Changing an antibody Fv against an NADPH-dependent FMN reductase-like domain-containing protein

Target sequence: MVSKNQWIQLMHLRRYVMAETPLKVMGLSGSIGRASKNGMLVDLALSKAESKGADVIFWDLQEKPLPLVGEEGCWSNPIVKEFQELAASCDAFLVSSPEYHGTMSGVMKNTFDWVYENHVGGKVFGLMSTLGGMSNSNTLNHMRIMLRWLHANPVSQQLALGHVKEAFAEDGSLVDETMDQRLENLVDSVLKTAEMYRSS

Starting heavy and light chains, each numbered sequentially: VH: EVKLVESGGGLGQPGGSLRLSCATSGFPFLNFIMNWARQPPGKALEWLGFILNKQNGETTEYSASVKGRFTISRDNSQGILYLQMNTLRAEDSATYYCARNIGFLMAYWGQGTSVTVSS VL: DVLMTQTPLSLPVSLGDQASISCRFSQSIEDDDGNNYVEWYLQKSGQSPKLLIYKASNRYSGVPDRFSGSGSGTDFTLKISRVEAEDLGVYYCFQAFDPVHTFGGGTKLEIK

Predicted structure:
């Protein structure tokens, strides 16, 4: 049984996210495979945002690959232009990179090589990382350096998901309920901050 | 590619039971509020109830017309929504739909499954 | 429970006409911030319902701008500025303000 008060609490954040237009949130994974553990984390974060009323987009690198900067024809690639325009249309981003050699993946760095301040500047980010071993903040710190250069606004909440091979339950949630609550809090902070920026 | 597919409809007896399923794919099912609605032939849509997402305790709410007779449940690992219909009545004859929320909006609907309760 | 009256029950039109559908609630569905939790759905023959309007006046993604919603408090209206053949079907108002949700009785938009 759902009380009126419980319903009001559930509606509170959803009311703002779906104000005049839904907040648009892009998910970016530092792995090519959407079904990778890192891609699953981005999908889980996006589903939490969507369940709260956000209009969500996952940029799927298998369907719409981005070239390396410097490849033949890269500056005229229509997929790059589509990516830039889509990113410019979004209010917020949920981003995860696997940690490779103490920092973000080459896939993550190449993805951000294609966007500029006029696409992502002033916009809100939620940062995540995935690790095979114990979690740490290295990849997150490096992503914050990159985003500062882009004039982006990552929220203070973040998630470093260690032991990633065992991190997901059968239902798609995180096995560790504390980490799942941290993910929920990260998404909530991103949506709340993006709405505050949009409304100010 | 959000997909919702209802099944389990068919012929029921007054006073009997049926269990409907809504198989979902293309999204992390556990995070979404899910609804059941129905439409008797030639009549208006009727909302039947919802079940909250996992984080909010999977708590249910029902319309007065089915409260106490119908039970909504979910299997988050399989991504399946259920409607257990007990104490069937002739007026329960309808097409039954499942729907997934975006925020508070029923934005995605299945194609429906037909239930006929013969007298 | 929030009761509602949707009128008319049947609305015969010619293509190109303007159409107007009304929904009146037994109590205000306006919150303290001025939000009105009325939705409008279209169900075409043989199809499942499709969301058109939320929060009384906001068009859902992909809904043509010939659809507009208005009203506040207890009285709400859906307008179609120029009816096309694809607009035919049954329109429902809906409230999710209360945890127990309700649909209106429906309005059949049909060719004269």
């Amino acid at each position: 049984m759902v009380s009126k008060n419980q319903w009001i609490q559930l509606m509170h954040l959803r009311r703002y996210v779906m104000a005049e237009t839904p907040l648009k949130v892009m998910g970016l994974s530092g792995s090519i495979g959407r079904a990778s553990k890192n891609g699953m984390l981005v999908d889980l974060a996006l589903s939490k945002a969507e369940s709260k009323g956000a209009d969500v987009i996952f940029w799927d690198l298998q369907e719409k690959p981005l070239p390396l900067v410097g490849e033949e024809g890269c500056w005229s690639n229509p997929i790059v232009k589509e990516f830039q325009e889509l990113a410019a249309s979004c209010d917020a981003f949920l981003v995860s990179s696997p940690e490779y050699h103490g920092t973000m993946s080459g896939v993550m760095k190449n993805t951000f090589d294609w966007v500029y301040e006029n696409h992502v500047g002033g916009k809100v980010f939620g940062l995540m990382s995935t690790l095979g071993g114990m979690s740490n903040s290295n990849t997150l710190n490096h992503m914050r350096i990159m985003l500062r250069w882009l004039h982006a606004n990552p929220v203070s909440q973040q998630l470093a998901l260690g032991h990633v091979k065992e991190a997901f339950a059968e239902d798609g949630s995180l096995v560790d309920e504390t980490m799942d609550q941290r993910l929920e809090n990260l998404v909530d902070s991103v949506l709340k901050t993006a709405e505050m920026y949009r409304s100010s | 590619e959000v997909k919702l597919v209802e099944s389990g409809g068919g012929l029921g007896q007054p006073g009997g039971s049926l269990r409907l399923s809504c198989a979902t794919s293309g999204f992390p099912f556990l995070n979404f509020i899910m609804n059941w609605a129905r439409q008797p032939p030639g009549k208006a849509l009727e909302w039947l109830g919802f079940i909250l997402n996992k984080q909010n305790g999977e708590t249910t709410e029902y319309s007065a017309s089915v409260k106490g007779r119908f039970t909504i449940s979910r299997d988050n690992s399989q991504g399946i929504l259920y409607l257990q219909m007990n104490t069937l009545r002739a007026e329960d004859s309808a097409t039954y739909y499942c729907a997934r929320n975006i925020g508070f909006l029923m934005a995605y609907w299945g194609q429906g499954t037909s239930v006929t309760v013969s007298s | 429970d929030v009761l509602m009256t949707q009128t008319p029950l049947s609305l015969p039109v010619s293509l190109g006409d303007q159409a107007s559908i009304s929904c009146r609630f037994s109590q205000s569905i306006e919150d303290d911030d001025g939000n009105n939790y009325v939705e409008w759905y279209l169900q075409k023959s043989g199809q499942s319902p499709k969301l058109l309007i939320y929060k009384a006046s906001n068009r859902y993604s992909g809904v043509p701008d010939r659809f507009s919603g208005s009203g506040s408090g207890t009285d709400f209206t859906l307008k179609i500025s120029r009816v096309e053949a694809e607009d035919l079907g049954v329109y429902y108002c809906f409230q999710a303000f209360d945890p127990v949700h309700t649909f209106g009785g429906g309005t059949k938009l049909e060719i004269k």

All structures and effects on binding described here come from a predictive model, not from laboratory measurement.

1. What does heavy T59A do? Prediction: Computed binding holds level, and the change is not kept. Thr59 in CDR-H2 rests against the target's Met1 and Val2, which alanine only grazes, so that contact seems to contribute little.

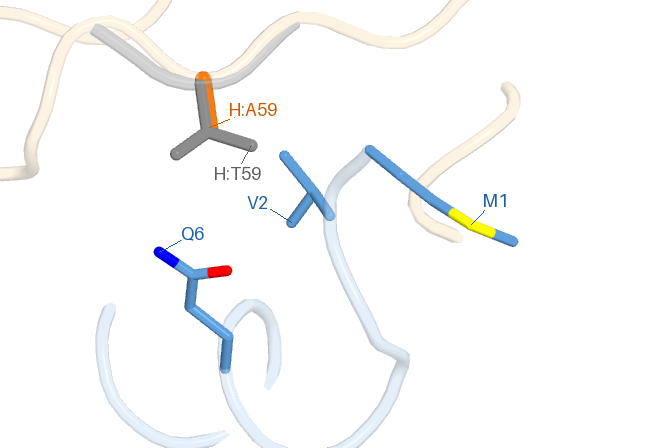
Heavy T59A near target Met1 and Val2, with the old side chain gray, the new one orange and target residues blue. Only one of the repeated predictions is pictured each time, with dashes for its possible hydrogen bonds; the text follows the consensus of the predictions, so the two can differ.

2. How does light Y54R fare? Prediction: Predicted affinity falls, and tyrosine stays. This framework ring lies against target Met18. Arginine instead hydrogen-bonds to the Glu20 backbone and touches Pro22, while several heavy-chain hydrogen bonds disappear. A flexible, charged side chain probably covers the nonpolar methionine less well.

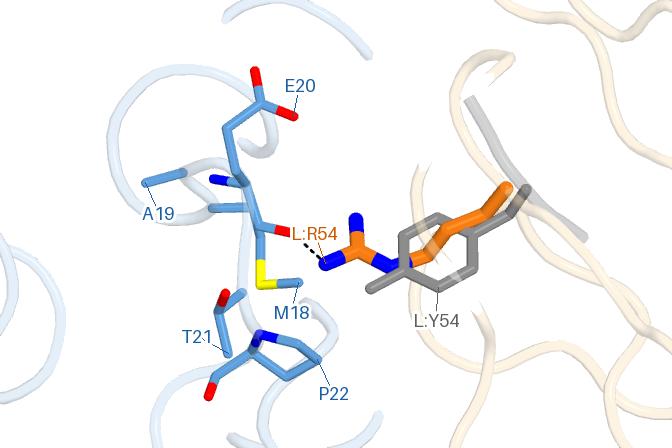
Light Y54R beside target Met18, Glu20 and Pro22.

3. What follows from heavy Q55N with heavy F104E? Prediction: Computed binding goes down sharply, and both are dropped. In CDR-H2, Asn55 hydrogen-bonds to target Asp180 and Glu184, where glutamine bonded to Gln181. In CDR-H3, Phe104 lay against target Met11 and Arg14, whereas glutamate meets Trp7 and Met11. A charge among nonpolar groups is the likelier cost, though neither change is tried alone.

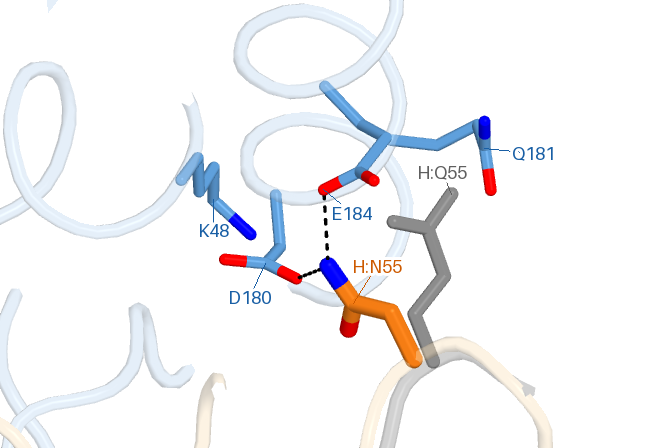
Heavy Q55N with target Asp180, Gln181 and Glu184.

4. What about heavy L30F with light D33E? Prediction: The calculation favors the pair, and both enter the working design. In CDR-H1, Leu30 touched only target Ser173, but the broader phenylalanine also covers Leu44, Asp171 and Gly172. In CDR-L1, Asp33 had no stable partner, while the longer glutamate reaches a salt bridge with target Arg15. Either or both could explain the gain.

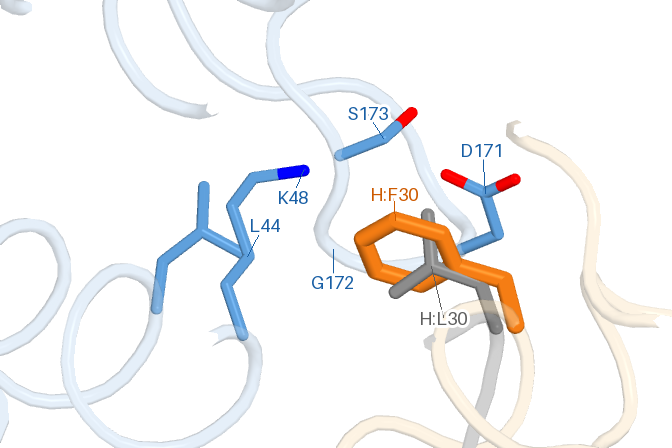
Heavy L30F with target Leu44, Asp171, Gly172 and Ser173.

5. How do heavy L105Y and light F97V affect the complex? Prediction: The predicted effect is negative, so neither stays. Tyr105 in CDR-H3 touches target Met18, as leucine did. Val97 in CDR-L3 gives up phenylalanine's contact with target Lys4 and makes a backbone hydrogen bond to Trp7. Losing that ring may matter, but the contacts do not settle the cause.

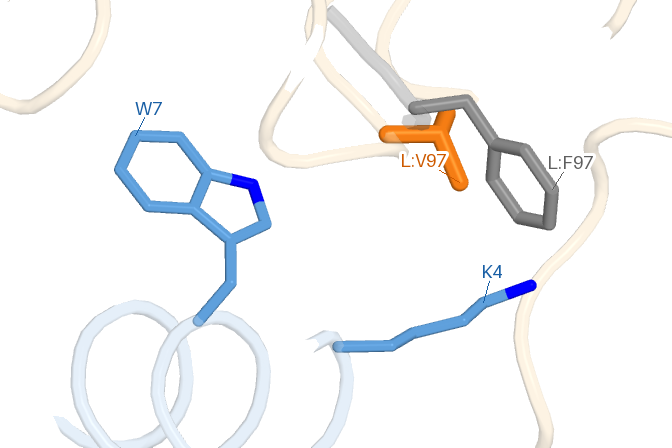
Light F97V near target Lys4 and Trp7.

6. What happens with heavy F32D and heavy G103D? Prediction: The pair is predicted to be severely damaging and is discarded. Phe32 in CDR-H1 spread across target Ser47, Glu50 and Ser51, while aspartate only hydrogen-bonds to Ser51. Asp103 in CDR-H3 keeps glycine's backbone bond to Ser51 and adds contacts with Arg14 and Lys52, but heavy Ile102 loses target Gly53. Lost aromatic surface and crowding of the loop are both plausible causes.

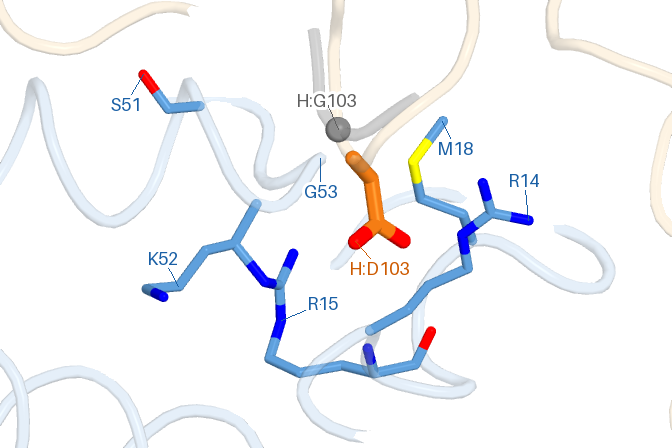
Heavy G103D among target Arg14, Ser51 and Lys52.

7. What comes of heavy F32Y with heavy Q55D? Prediction: The pair is predicted to be tolerated, without earning a place in the working design. Tyr32 preserves the ring's contacts and adds a hydrogen bond to target Glu50. Asp55, replacing a glutamine that touched target Glu184, forms a salt bridge with Lys48 but sits near the acidic Asp180 and Glu184. Attraction and repulsion may cancel.

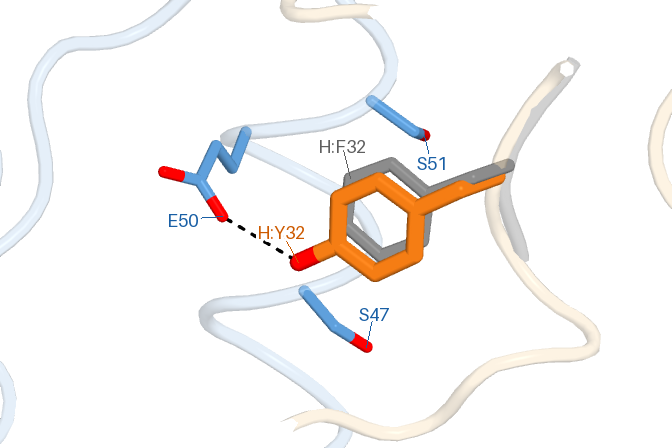
Heavy F32Y against target Ser47, Glu50 and Ser51.

8. How do heavy F30E and light D98Y fare? Prediction: Predicted affinity falls steeply, and both are rejected. Phe30 covered target Leu44 and the Asp171 to Ser173 loop, while Asp98 in CDR-L3 only brushed Lys4 and Trp7. The model cannot place the new complex reliably, so its contacts are unknown. Glutamate might suit a leucine and an aspartate poorly, but that is conjecture.

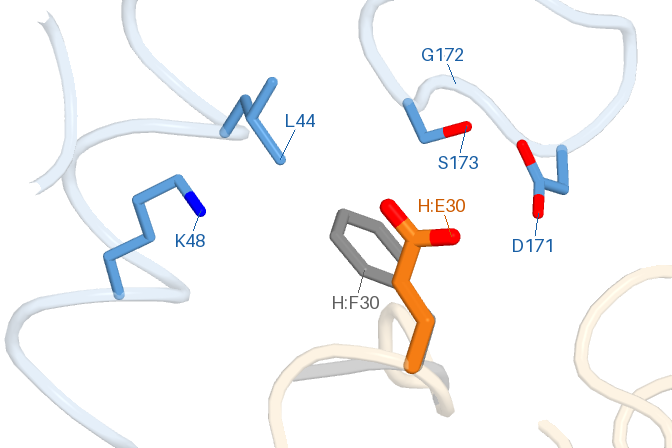
Heavy F30E with target Leu44 and Asp171 to Ser173.

9. What do light Y54L and light H101I do together? Prediction: They are strongly disfavored by the calculation and left behind. Leu54 still touches target Met18 but lacks the hydrogen bonds that tyrosine now makes to the Ala19 and Glu20 backbone. His101 in CDR-L3 leaned on target Trp7, while isoleucine finds no lasting partner. Either loss could contribute.

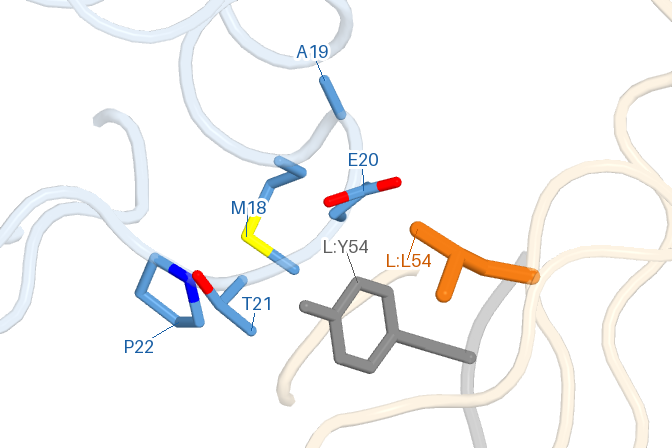
Light Y54L beside target Met18, Ala19 and Glu20.

10. What is the effect of heavy I102H? Prediction: Computed binding goes up, and histidine joins the working design. Isoleucine at this CDR-H3 position touched only target Gly53. Histidine lies against Glu50, Gly53 and Ala54, and hydrogen-bonds to Asp55 and the backbone of Gly53 and Ala54. Heavy Gly103 shifts its backbone bond from Ser51 to Glu50. A polar ring appears to satisfy oxygens that a hydrocarbon side chain cannot.

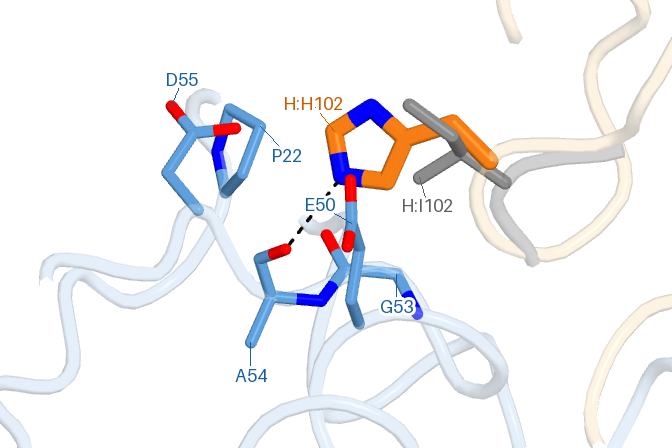
Heavy I102H with target Glu50, Gly53, Ala54 and Asp55.

11. What about heavy G103Y? Prediction: The predicted effect is strongly negative, so glycine remains. Tyrosine reaches target Arg14, Arg15, Met18, Lys52 and Gly53, but the backbone bond to Glu50 goes, and heavy His102 loses its Gly53 hydrogen bond and Ala54 contact. As with aspartate here, a side chain seems to unsettle the neighboring residue despite adding contacts.

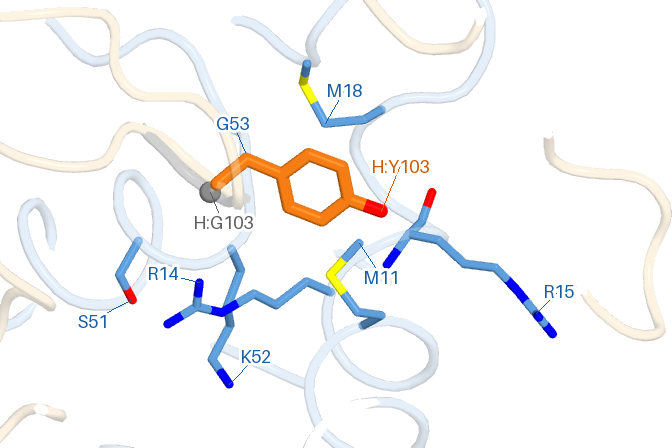
Heavy G103Y among target Arg14, Arg15, Met18, Lys52 and Gly53.

12. How do heavy H102K and light F97Y compare? Prediction: Predicted affinity is essentially unchanged, and the working design stands. Lys102 trades histidine's hydrogen bonds for a salt bridge with target Asp55 and still touches Gly53. Tyr97 rests against target Lys4, where phenylalanine had only skimmed Trp7. Lysine may be another way to satisfy this polar site, though tyrosine could mask a loss.

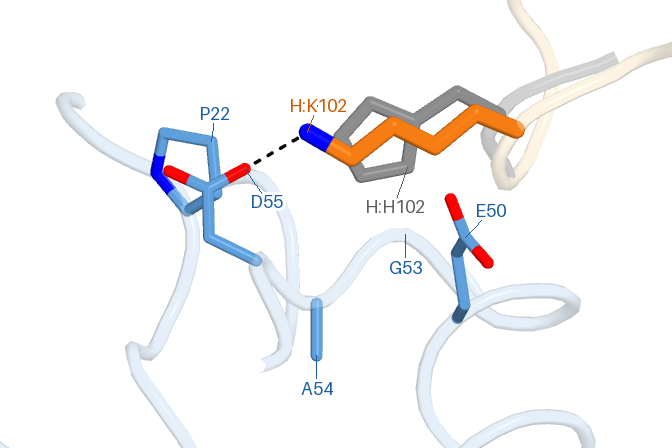
Heavy H102K near target Gly53 and Asp55.

13. What follows from light Y54W with light H101K? Prediction: The calculation is about neutral, and neither is adopted. Trp54 loses tyrosine's bonds to the target backbone but covers Met18 and Pro22. Lys101 gives up histidine's contact with target Trp7 and approaches the like-charged Arg14. The larger ring, or new heavy-chain contacts with target Gln6, may compensate.

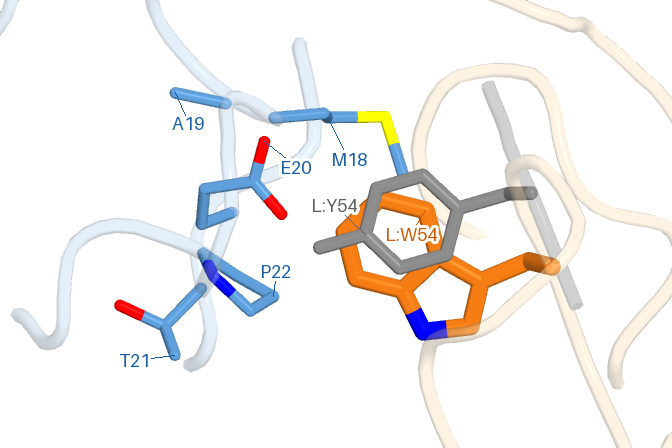
Light Y54W beside target Met18 and Pro22.

14. What happens with heavy P28H and heavy N53D? Prediction: The pair is predicted to be advantageous, and both are carried forward. Pro28 in CDR-H1 touched only target Ser47, while histidine also meets Leu44 and hydrogen-bonds to Asp43. In CDR-H2, Asn53 had no consistent contact, and aspartate just grazes target Arg14. Histidine offers the clearer explanation, although its share is not isolated.

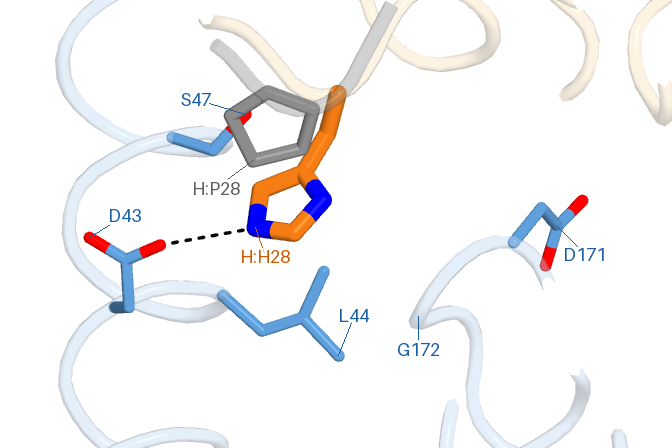
Heavy P28H with target Asp43, Leu44 and Ser47.

15. What do heavy H28P and light A96Q do? Prediction: Computed binding goes down, and both are set aside. Proline keeps target Ser47 but loses Asp43 and Leu44. Gln96 in CDR-L3 retains alanine's backbone bond to target Trp7 and adds contact with Trp7 and Met11. This fits a useful role for His28, though glutamine may carry its own cost.

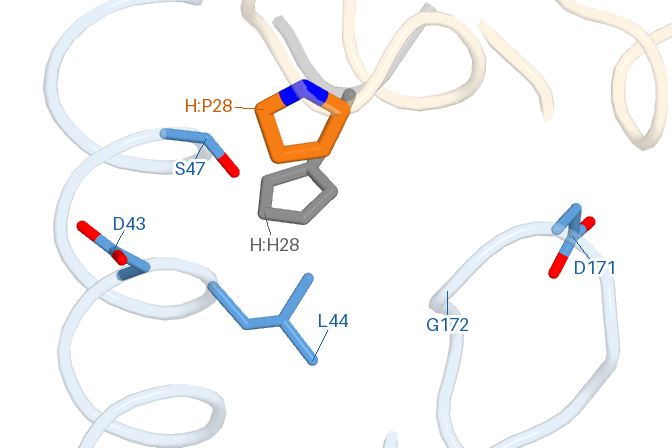
Heavy H28P near target Asp43, Leu44 and Ser47.

The best design comes from round 14 and carries heavy P28H, L30F, N53D and I102H with light D33E. Its modelled interface is confident, and its predicted binding is far better than at the start.

Final sequence: VH: EVKLVESGGGLGQPGGSLRLSCATSGFHFFNFIMNWARQPPGKALEWLGFILDKQNGETTEYSASVKGRFTISRDNSQGILYLQMNTLRAEDSATYYCARNHGFLMAYWGQGTSVTVSS VL: DVLMTQTPLSLPVSLGDQASISCRFSQSIEDDEGNNYVEWYLQKSGQSPKLLIYKASNRYSGVPDRFSGSGSGTDFTLKISRVEAEDLGVYYCFQAFDPVHTFGGGTKLEIK

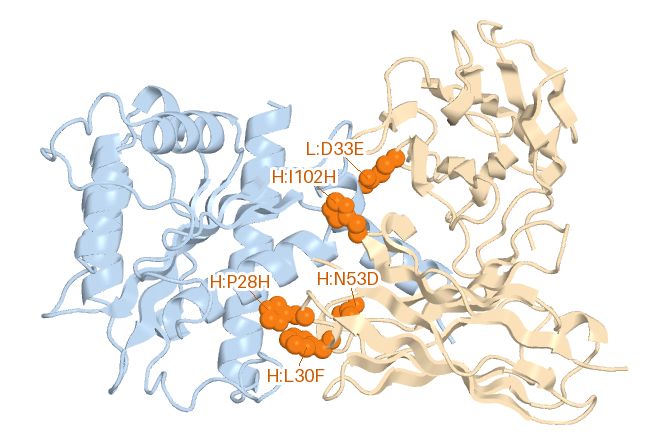
The whole final complex, with the target pale blue, the binder pale orange and side chains that differ from the start as orange spheres.

What does this target want from a binder? The predictions favor aromatic cover on its helices and adjoining loops: heavy Phe30 at Leu44, heavy Phe32 at Glu50 and Ser51, heavy Phe104 at Met11 and Arg14, and tyrosine or possibly tryptophan at light 54 beside Met18. They also favor polar partners within reach: heavy His28 for Asp43, histidine or perhaps lysine at heavy 102 for the Gly53 to Asp55 stretch, and light Glu33 for Arg15. Heavy Phe50 and light Pro99 and His101 surround target Trp7 in the final model.

The calculations argue for keeping glycine at heavy 103 and avoiding arginine at light 54. They also disfavor designs with acids replacing the rings at heavy 30, 32 or 104, although each of those changes is tried only with a partner.